# Shaping a minibinder against a Thauera DUF4142 protein

An arginine on one of the target's helices met a tyrosine, a phenylalanine and an aspartate of the starting binder all at once. The target was a DUF4142 domain-containing protein from Thauera, and the binder a 76-residue miniprotein. All structures and binding effects here were computed, and none was measured.

Target sequence: MAPHLTLASLLLVFAAGMTAQVHAADQQASTLSREACALVRHDIDAVSARIREAMAEHAKVPMRAADYETLAAALDSHFEALHTNRPTAGTQRVQASVLLSDMRDSVALMRRAARLDARQLAVLRIEQDHRLYELLLKTLDCAETPPTPNTADTAISR

Starting binder: MLLKLEKYTLFKSEDDYYVLAPYPKYANENNLPIFAESKEELKKIYKLGKKYGDAWVQSLTDEEFDEIIEAVEKEN

Predicted starting complex, target first:
């Protein structure tokens, strides 16, 4: 057993915790296009920026219900974009689906939880899910050069 | 590695987050790794998660959490 304590170890824990691993066989092209990866990075960065902006704005004055609702609306648009550009194959499909579902449920709590500290917990959950989604992105093949498919009887066509 | 508990490891990631990660055999959709930039953030996650019964923290005991906070303090 090799020592752990690296990002790779964290991703193995994440993969094991989500589902039985779908081993990406040699026929698996579980990648996003360079364009889709760029869109995903954009929206992931925007989620982080919106949360940081809200926290900075309320460093001295706590967020009220209306502030959580405003943040939730902004995050919803980014989560819609992430859903549109999610991985559709491999272990990454399942991982992205679980994380996006949890982020969307947390947005609902941000809007509707009766207690403000429950809304605060919902933001904390989104931050945790966002961090895992960033790690998921590192496992995708978003190389600047498109991958060459093994079944490339056709030339580069997509 | 900062601390090894019965079901979790605590380490600092390459991106300077404290990460509390369950061992693979205990990991599931309700027991995912926890990330924090500070002990204050860890305390907030723990306090609110325990209050609302969030599965993320329910498997941690107060004793284990105290050990986690001590380990973060020693690292600093």
């Amino acid at each position: 057993m090799a020592p752990h304590l690296t990002l790779a170890s964290l991703l193995l824990v994440f993969a094991a915790g989500m589902t039985a691993q779908v081993h990406a066989a040699d026929q698996q092209a579980s990648t996003l296009s360079r364009e889709a990866c760029a869109l995903v990075r954009h929206d992931i960065d925007a989620v982080s920026a919106r949360i940081r902006e809200a926290m900075a704005e309320h460093a001295k004055v706590p967020m009220r219900a209306a502030d959580y609702e405003t943040l939730a609306a902004a995050l919803d648009s980014h989560f819609e974009a992430l859903h549109t550009n999610r991985p559709t194959a491999g272990t990454q499909r399942v991982q992205a689906s679980v994380l996006l579902s949890d982020m969307r449920d947390s947005v609902a709590l941000m809007r509707r939880a009766a207690r403000l500290d429950a809304r605060q917990l919902a933001v904390l959950r989104i931050e945790q899910d966002h961090r895992l989604y960033e790690l998921l992105l590192k496992t995708l093949d978003c190389a600047e050069t498109p991958p060459t498919p093994n079944t490339a009887d056709t030339a580069i066509s997509r | 590695m900062l601390l090894k508990l019965e079901k979790y490891t605590l380490f600092k990631s390459e991106d300077d987050y404290y990460v509390l990660a369950p061992y693979p055999k205990y990991a599931n959709e309700n027991n995912l790794p926890i990330f924090a930039e500070s002990k204050e953030e860890l305390k907030k996650i723990y306090k609110l998660g325990k209050k609302y019964g969030d599965a993320w923290v329910q498997s941690l005991t107060d004793e284990e959490f105290d050990e986690i906070i001590e380990a973060v303090e020693k690292e600093n």

Every mutation was made in the binder, and each mutant was compared with the baseline, the best design up to that point.

## Around the target's Arg131 and Asp117

The first mutant combined Leu32 to Ile, Phe35 to Tyr and Asp54 to Val. Leu32 had touched the target's Phe14 and Leu132, Phe35 its Leu10, Gln128, Arg131, Leu132 and Leu135, and Asp54 had paired with its Arg125. Predicted binding was severely impaired. No reliable pose emerged, leaving the cause unresolved.

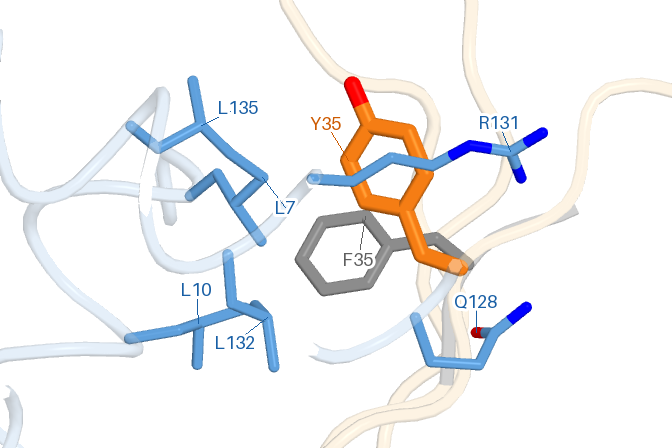
Phe35 to Tyr near Leu10, Arg131 and Leu132, with the old side chain gray, the new one orange and target residues blue. In every panel, a dashed line is a polar contact in that particular model; the discussion ignores those that don't recur across predictions.

Next came Glu29 to Asp, Lys44 to Ser and Tyr52 to Phe. Glu29 had grazed the target's Met18, Lys44 had rested on its Leu124, and Tyr52 had hydrogen-bonded to its Arg115 and Asp117. The mutant was less likely to bind, by the model. Its placement was uncertain, though losing the tyrosine hydroxyl may have contributed.

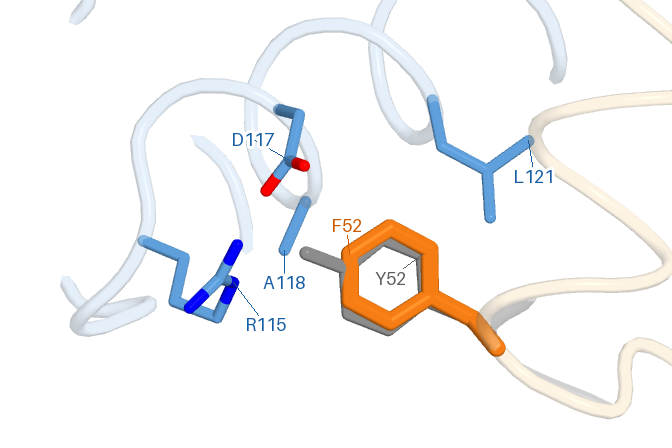
Tyr52 to Phe beside the target's Arg115, Asp117 and Leu121.

Asp15 to Gly accompanied Glu41 to Gln and Gly49 to Asn. Asp15 had formed a salt bridge with the target's Arg131, Glu41 had sat near its like-charged Glu127, and Gly49 had skimmed its Leu121. The set was computed to be unfavorable. The pose was unreliable, but the lost bridge perhaps outweighed any relief of repulsion.

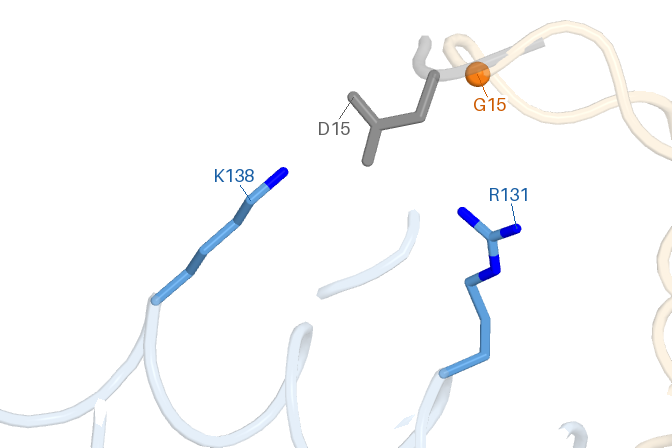
Asp15 to Gly near the target's Arg131 and Lys138.

Pro24 to Ala and Ile45 to Val altered a contact with the target's Val13 and faint ones with its Leu124 and Gln128, respectively. A much weaker binder was expected. No dependable pose remained to explain why such small trims cost so much.

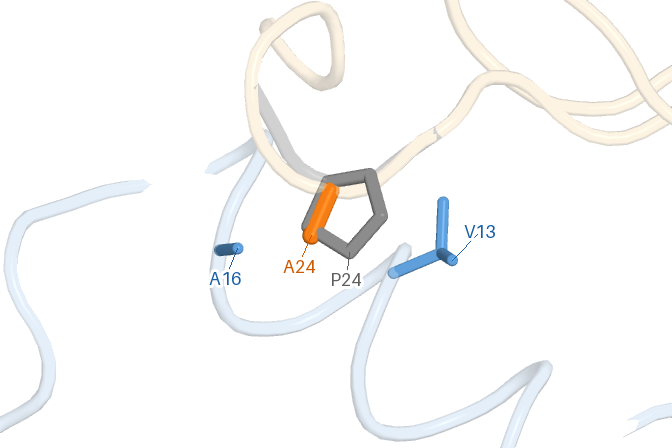
Pro24 to Ala, overlaid on the earlier pose, near the target's Val13 and Ala16.

Met1 to Val, at a terminus without lasting target contact, joined Phe35 to Asn and Ile45 to Asn, whose old side chains had faced the target around Gln128. The modelled interface deteriorated sharply, with no settled pose. Polar amides may have suited these largely nonpolar surroundings poorly.

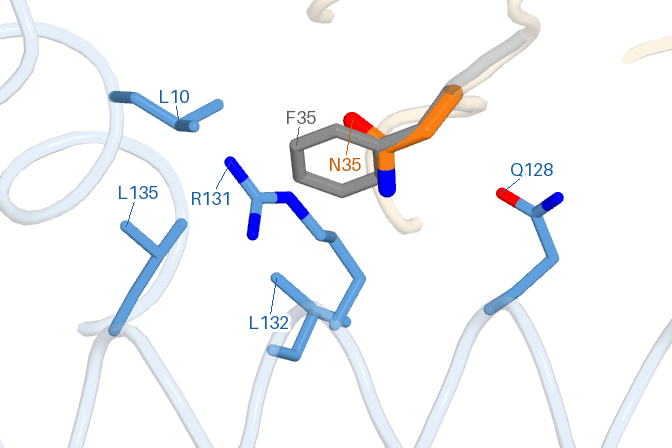
Phe35 to Asn, overlaid on the earlier pose, near the target's Leu10, Arg131 and Leu132.

## The binder's helix and neighboring loops

Tyr52 to Asn replaced a residue that had hydrogen-bonded to the target's Arg115 and Asp117 and lain against its Ala118 and Leu121. This was predicted to impair binding. Asparagine kept the Arg115 bond but lost the Asp117 bond and the Leu121 contact, suggesting that tyrosine's reach and ring both mattered.

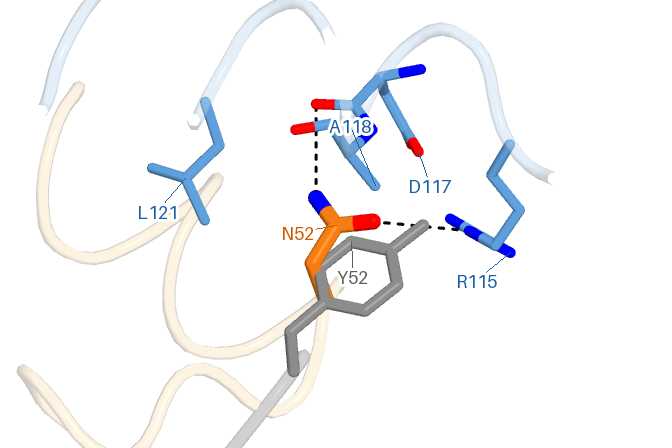
Tyr52 to Asn among the target's Arg115, Asp117, Ala118 and Leu121.

Trp56 to Arg changed a loop residue that had only brushed the target's Arg125. The modelled interface improved greatly, and this mutant became the baseline. The pose shifted, and Arg56 formed salt bridges with the target's Asp102 and Asp129. Engaging two carboxylates probably outweighed the like charge of Arg125 nearby.

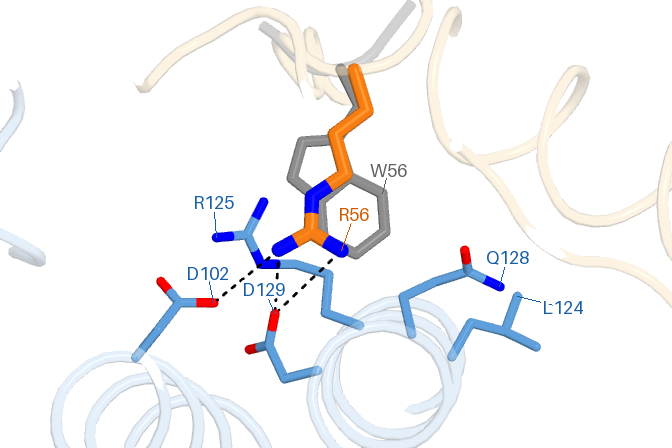
Trp56 to Arg near the target's Asp102, Arg125 and Asp129.

Tyr17 to Trp was paired with Asp54 to Val. Tyr17 had leaned on the target's Arg131, and Asp54 had bridged to its Arg125. By the model, binding became far less likely. No trustworthy pose resulted, although the bulkier ring or the missing charge could have been responsible.

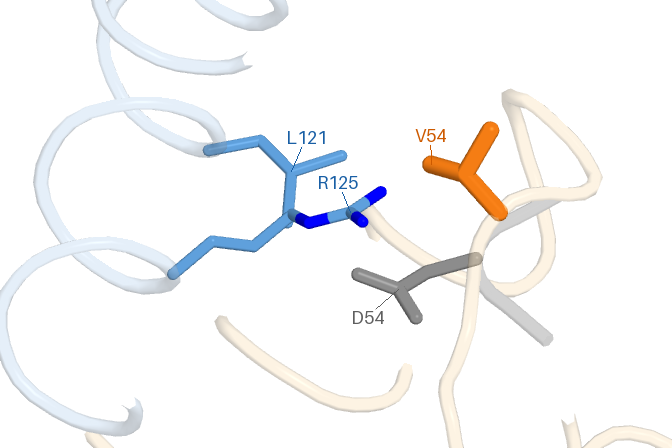
Asp54 to Val beside the target's Leu121 and Arg125.

Leu48 to Tyr and Tyr52 to Trp enlarged neighbors on the binder's helix. Leu48 had touched the target's Asp117, Gln120 and Leu121, and Tyr52 the adjoining patch around its Arg115. The pair was computed to be strongly unfavorable. The model could not place the mutant reliably, possibly because of crowding.

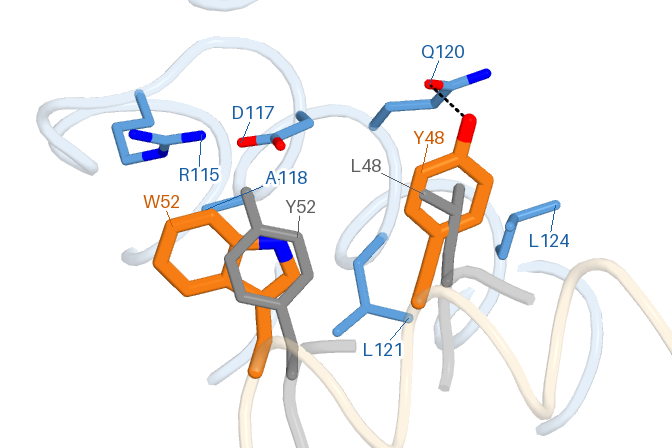
Leu48 to Tyr and Tyr52 to Trp near the target's Arg115, Asp117 and Leu121.

Another mutant carried Tyr17 to Phe, Leu32 to Phe and Lys51 to Thr. Tyr17 had touched the target's Arg131, Leu32 had lacked stable contacts in this baseline, and Lys51 had paired with the target's Asp117. Predicted binding fell steeply. Phe17 still met Arg131 and Phe32 reached the target's Phe14, Val98, Leu99 and Leu132, but Thr51 lost contact. The extra packing apparently could not offset the costs, perhaps including that salt bridge.

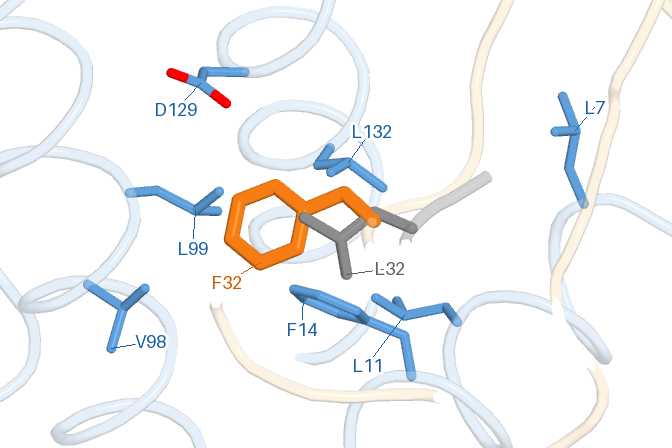
Leu32 to Phe among the target's Phe14, Val98, Leu99 and Leu132.

## The fourth strand and its surroundings

Leu32 to Val came with Phe35 to Leu. Leu32 had held no lasting contact, while Phe35 had touched the target's Arg131, Leu132 and Leu135 and made a backbone hydrogen bond to its Gln128. This mutant was expected to be a stronger binder and became the baseline. In a shifted pose, Val32 met Leu132, Leu35 added a backbone hydrogen bond to Arg131, and the binder's Glu41 paired with that arginine. The smaller side chains may together have let the strand settle more favorably.

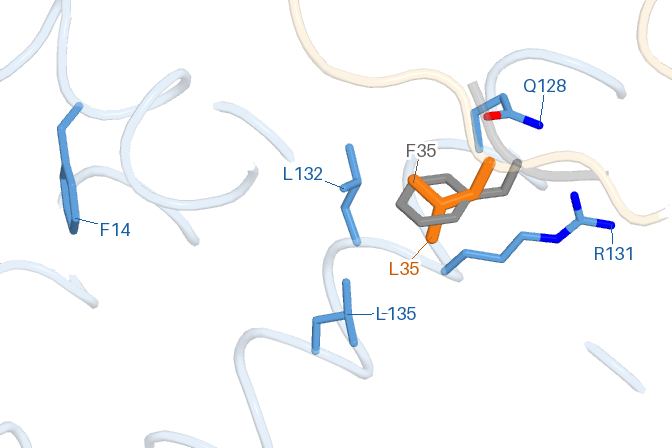
Phe35 to Leu near the target's Gln128, Arg131 and Leu132.

Glu37 to Arg and Lys47 to Glu reversed two charges. Glu37 had formed a salt bridge with the target's Arg131, whereas Lys47 had no regular partner. The modelled interface deteriorated badly. Neither new residue held a target contact, and replacing an attraction to Arg131 with a like charge was the likelier cause.

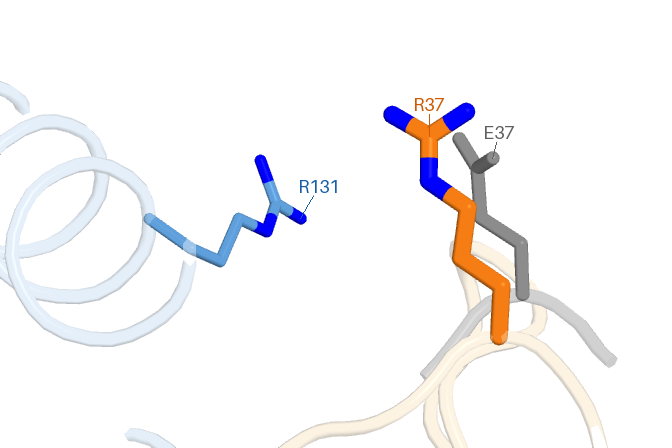
Glu37 to Arg near the target's Arg131.

Val32 to Leu, Lys47 to Glu and Asp54 to Trp followed. Val32 had touched the target's Leu132, Lys47 nothing consistently, and Asp54 had bridged to the target's Arg125. The combination was predicted to improve binding, and all three mutations were carried forward. Leu32 added the target's Phe14, Glu47 stayed free, and Trp54 spread across the target's Leu121, Arg125 and Gln128. Broader packing plausibly repaid the lost bridge, though no mutation was tested alone.

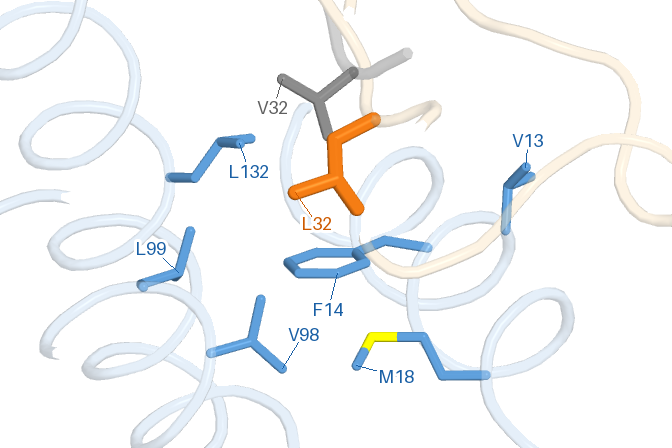
Val32 to Leu near the target's Phe14 and Leu132.

## Along the target's Arg125 to Arg131

Glu41 to Leu, Ile45 to Tyr and Arg56 to Lys were made together. Glu41 had paired with the target's Arg131, Ile45 had touched its Gln128, and Arg56 had bridged its Asp102 and Asp129. A far weaker binder was expected, with no credible pose. Leucine cannot form a salt bridge, and lysine may span two carboxylates less well than arginine.

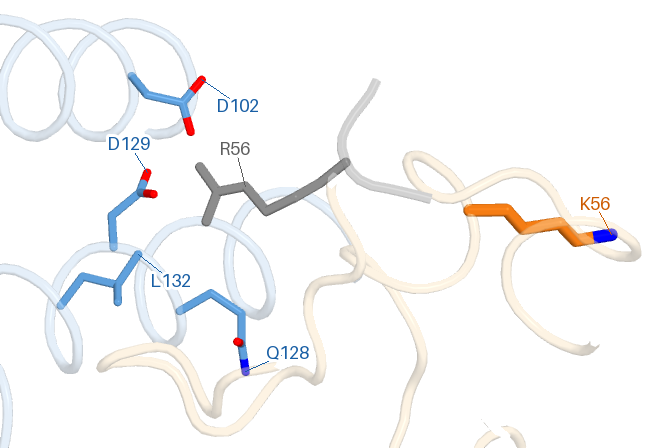
Arg56 to Lys, overlaid on the earlier pose, near the target's Asp102 and Asp129.

Val19 to Ile joined Trp54 to Leu and Arg56 to His. Val19 had touched the target's Leu10, Trp54 the patch around its Arg125, and Arg56 both of those aspartates. These changes were computed to be highly unfavorable. Ile19 kept Leu10, but Leu54 retained only Arg125 and His56 had no steady partner, so the loop probably lost much of its hold.

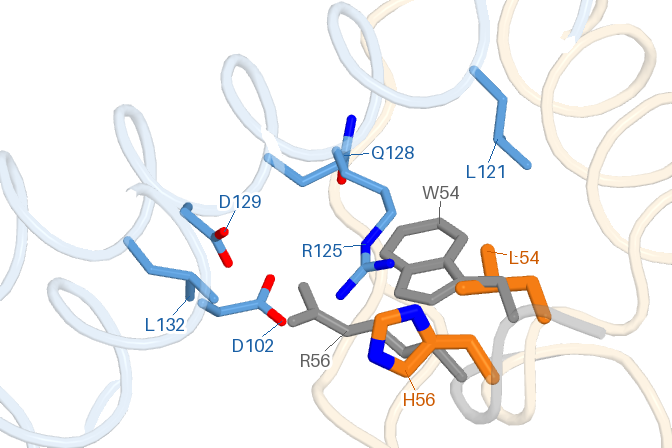
Trp54 to Leu and Arg56 to His near the target's Asp102, Arg125 and Asp129.

## The sheet facing the target's Leu10

Phe11 to Tyr added a hydroxyl to a ring that had only grazed the target's Leu5 and Leu10. Predicted binding was essentially unchanged, and the baseline stood. Tyr11 rested against Leu5, apparently to little benefit.

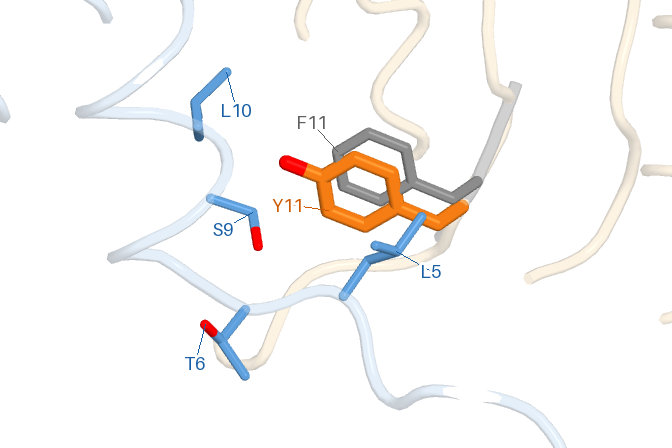
Phe11 to Tyr near the target's Leu5 and Leu10.

Phe11 to Leu removed the same lightly touching ring. The mutant was about as likely to bind, by the model, and was not adopted. Leu11 made no lasting contact, suggesting that this position contributed little.

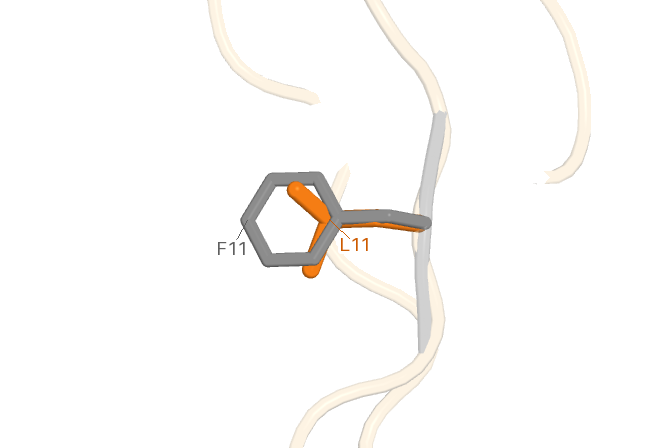
Phe11 to Leu, with the old binder overlaid on the new pose and no target residue close enough to draw.

Leu32 to His, Leu35 to Pro and Ala36 to Tyr were combined. Leu32 had touched the target's Phe14 and Leu132, Leu35 its Leu10, Gln128 and Arg131, and Ala36 had skimmed Arg131. The modelled interface deteriorated markedly. His32 lost Leu132, Pro35 kept the backbone hydrogen bonds but traded Leu10 for Leu132, and Tyr36 made only glancing contacts. Histidine's polarity or proline's strain on the strand may have been to blame.

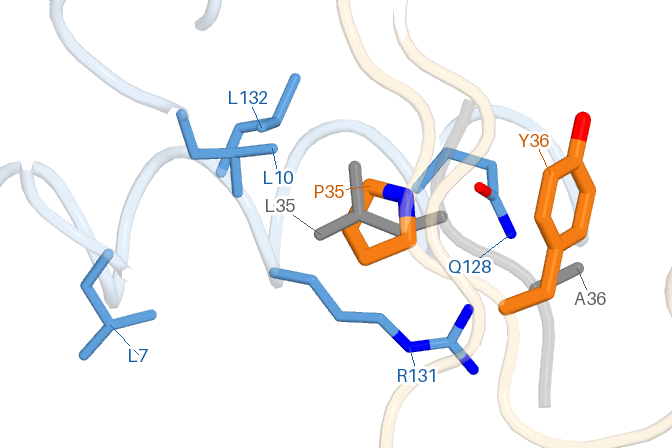
Leu35 to Pro and Ala36 to Tyr near the target's Leu10, Gln128 and Arg131.

## What the target asks of a binder

The best design carried Phe35 to Leu, Lys47 to Glu, Asp54 to Trp and Trp56 to Arg. Its modelled interface was confident, and it was expected to be a much stronger binder than the start.

Final binder: MLLKLEKYTLFKSEDDYYVLAPYPKYANENNLPILAESKEELKKIYELGKKYGWARVQSLTDEEFDEIIEAVEKEN

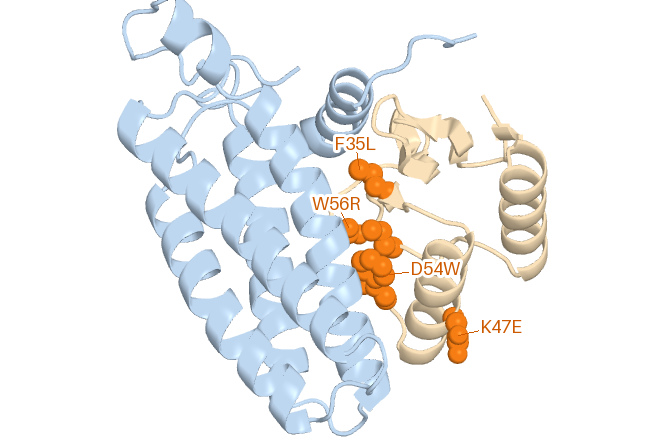
The final complex, with the target pale blue, the binder pale orange and side chains differing from the start as orange spheres.

The predictions favored, most clearly, arginine at binder position 56 to bridge the target's Asp102 and Asp129, and tyrosine at 52 to bond with its Arg115 and Asp117 while covering its Leu121. Evidence from combined mutations supported tryptophan at 54 across the target's Arg125, leucines at 32 and 35 against its hydrophobic patch, glutamates at 37 and 41 toward its Arg131, and lysine at 51 toward its Asp117. Binder position 11 was tolerant.

The predictions disfavored mutants that removed those charge pairs without compensating packing, enlarged binder positions 48 and 52 together, or put polar residues or proline into the hydrophobic contacts at 32 and 35.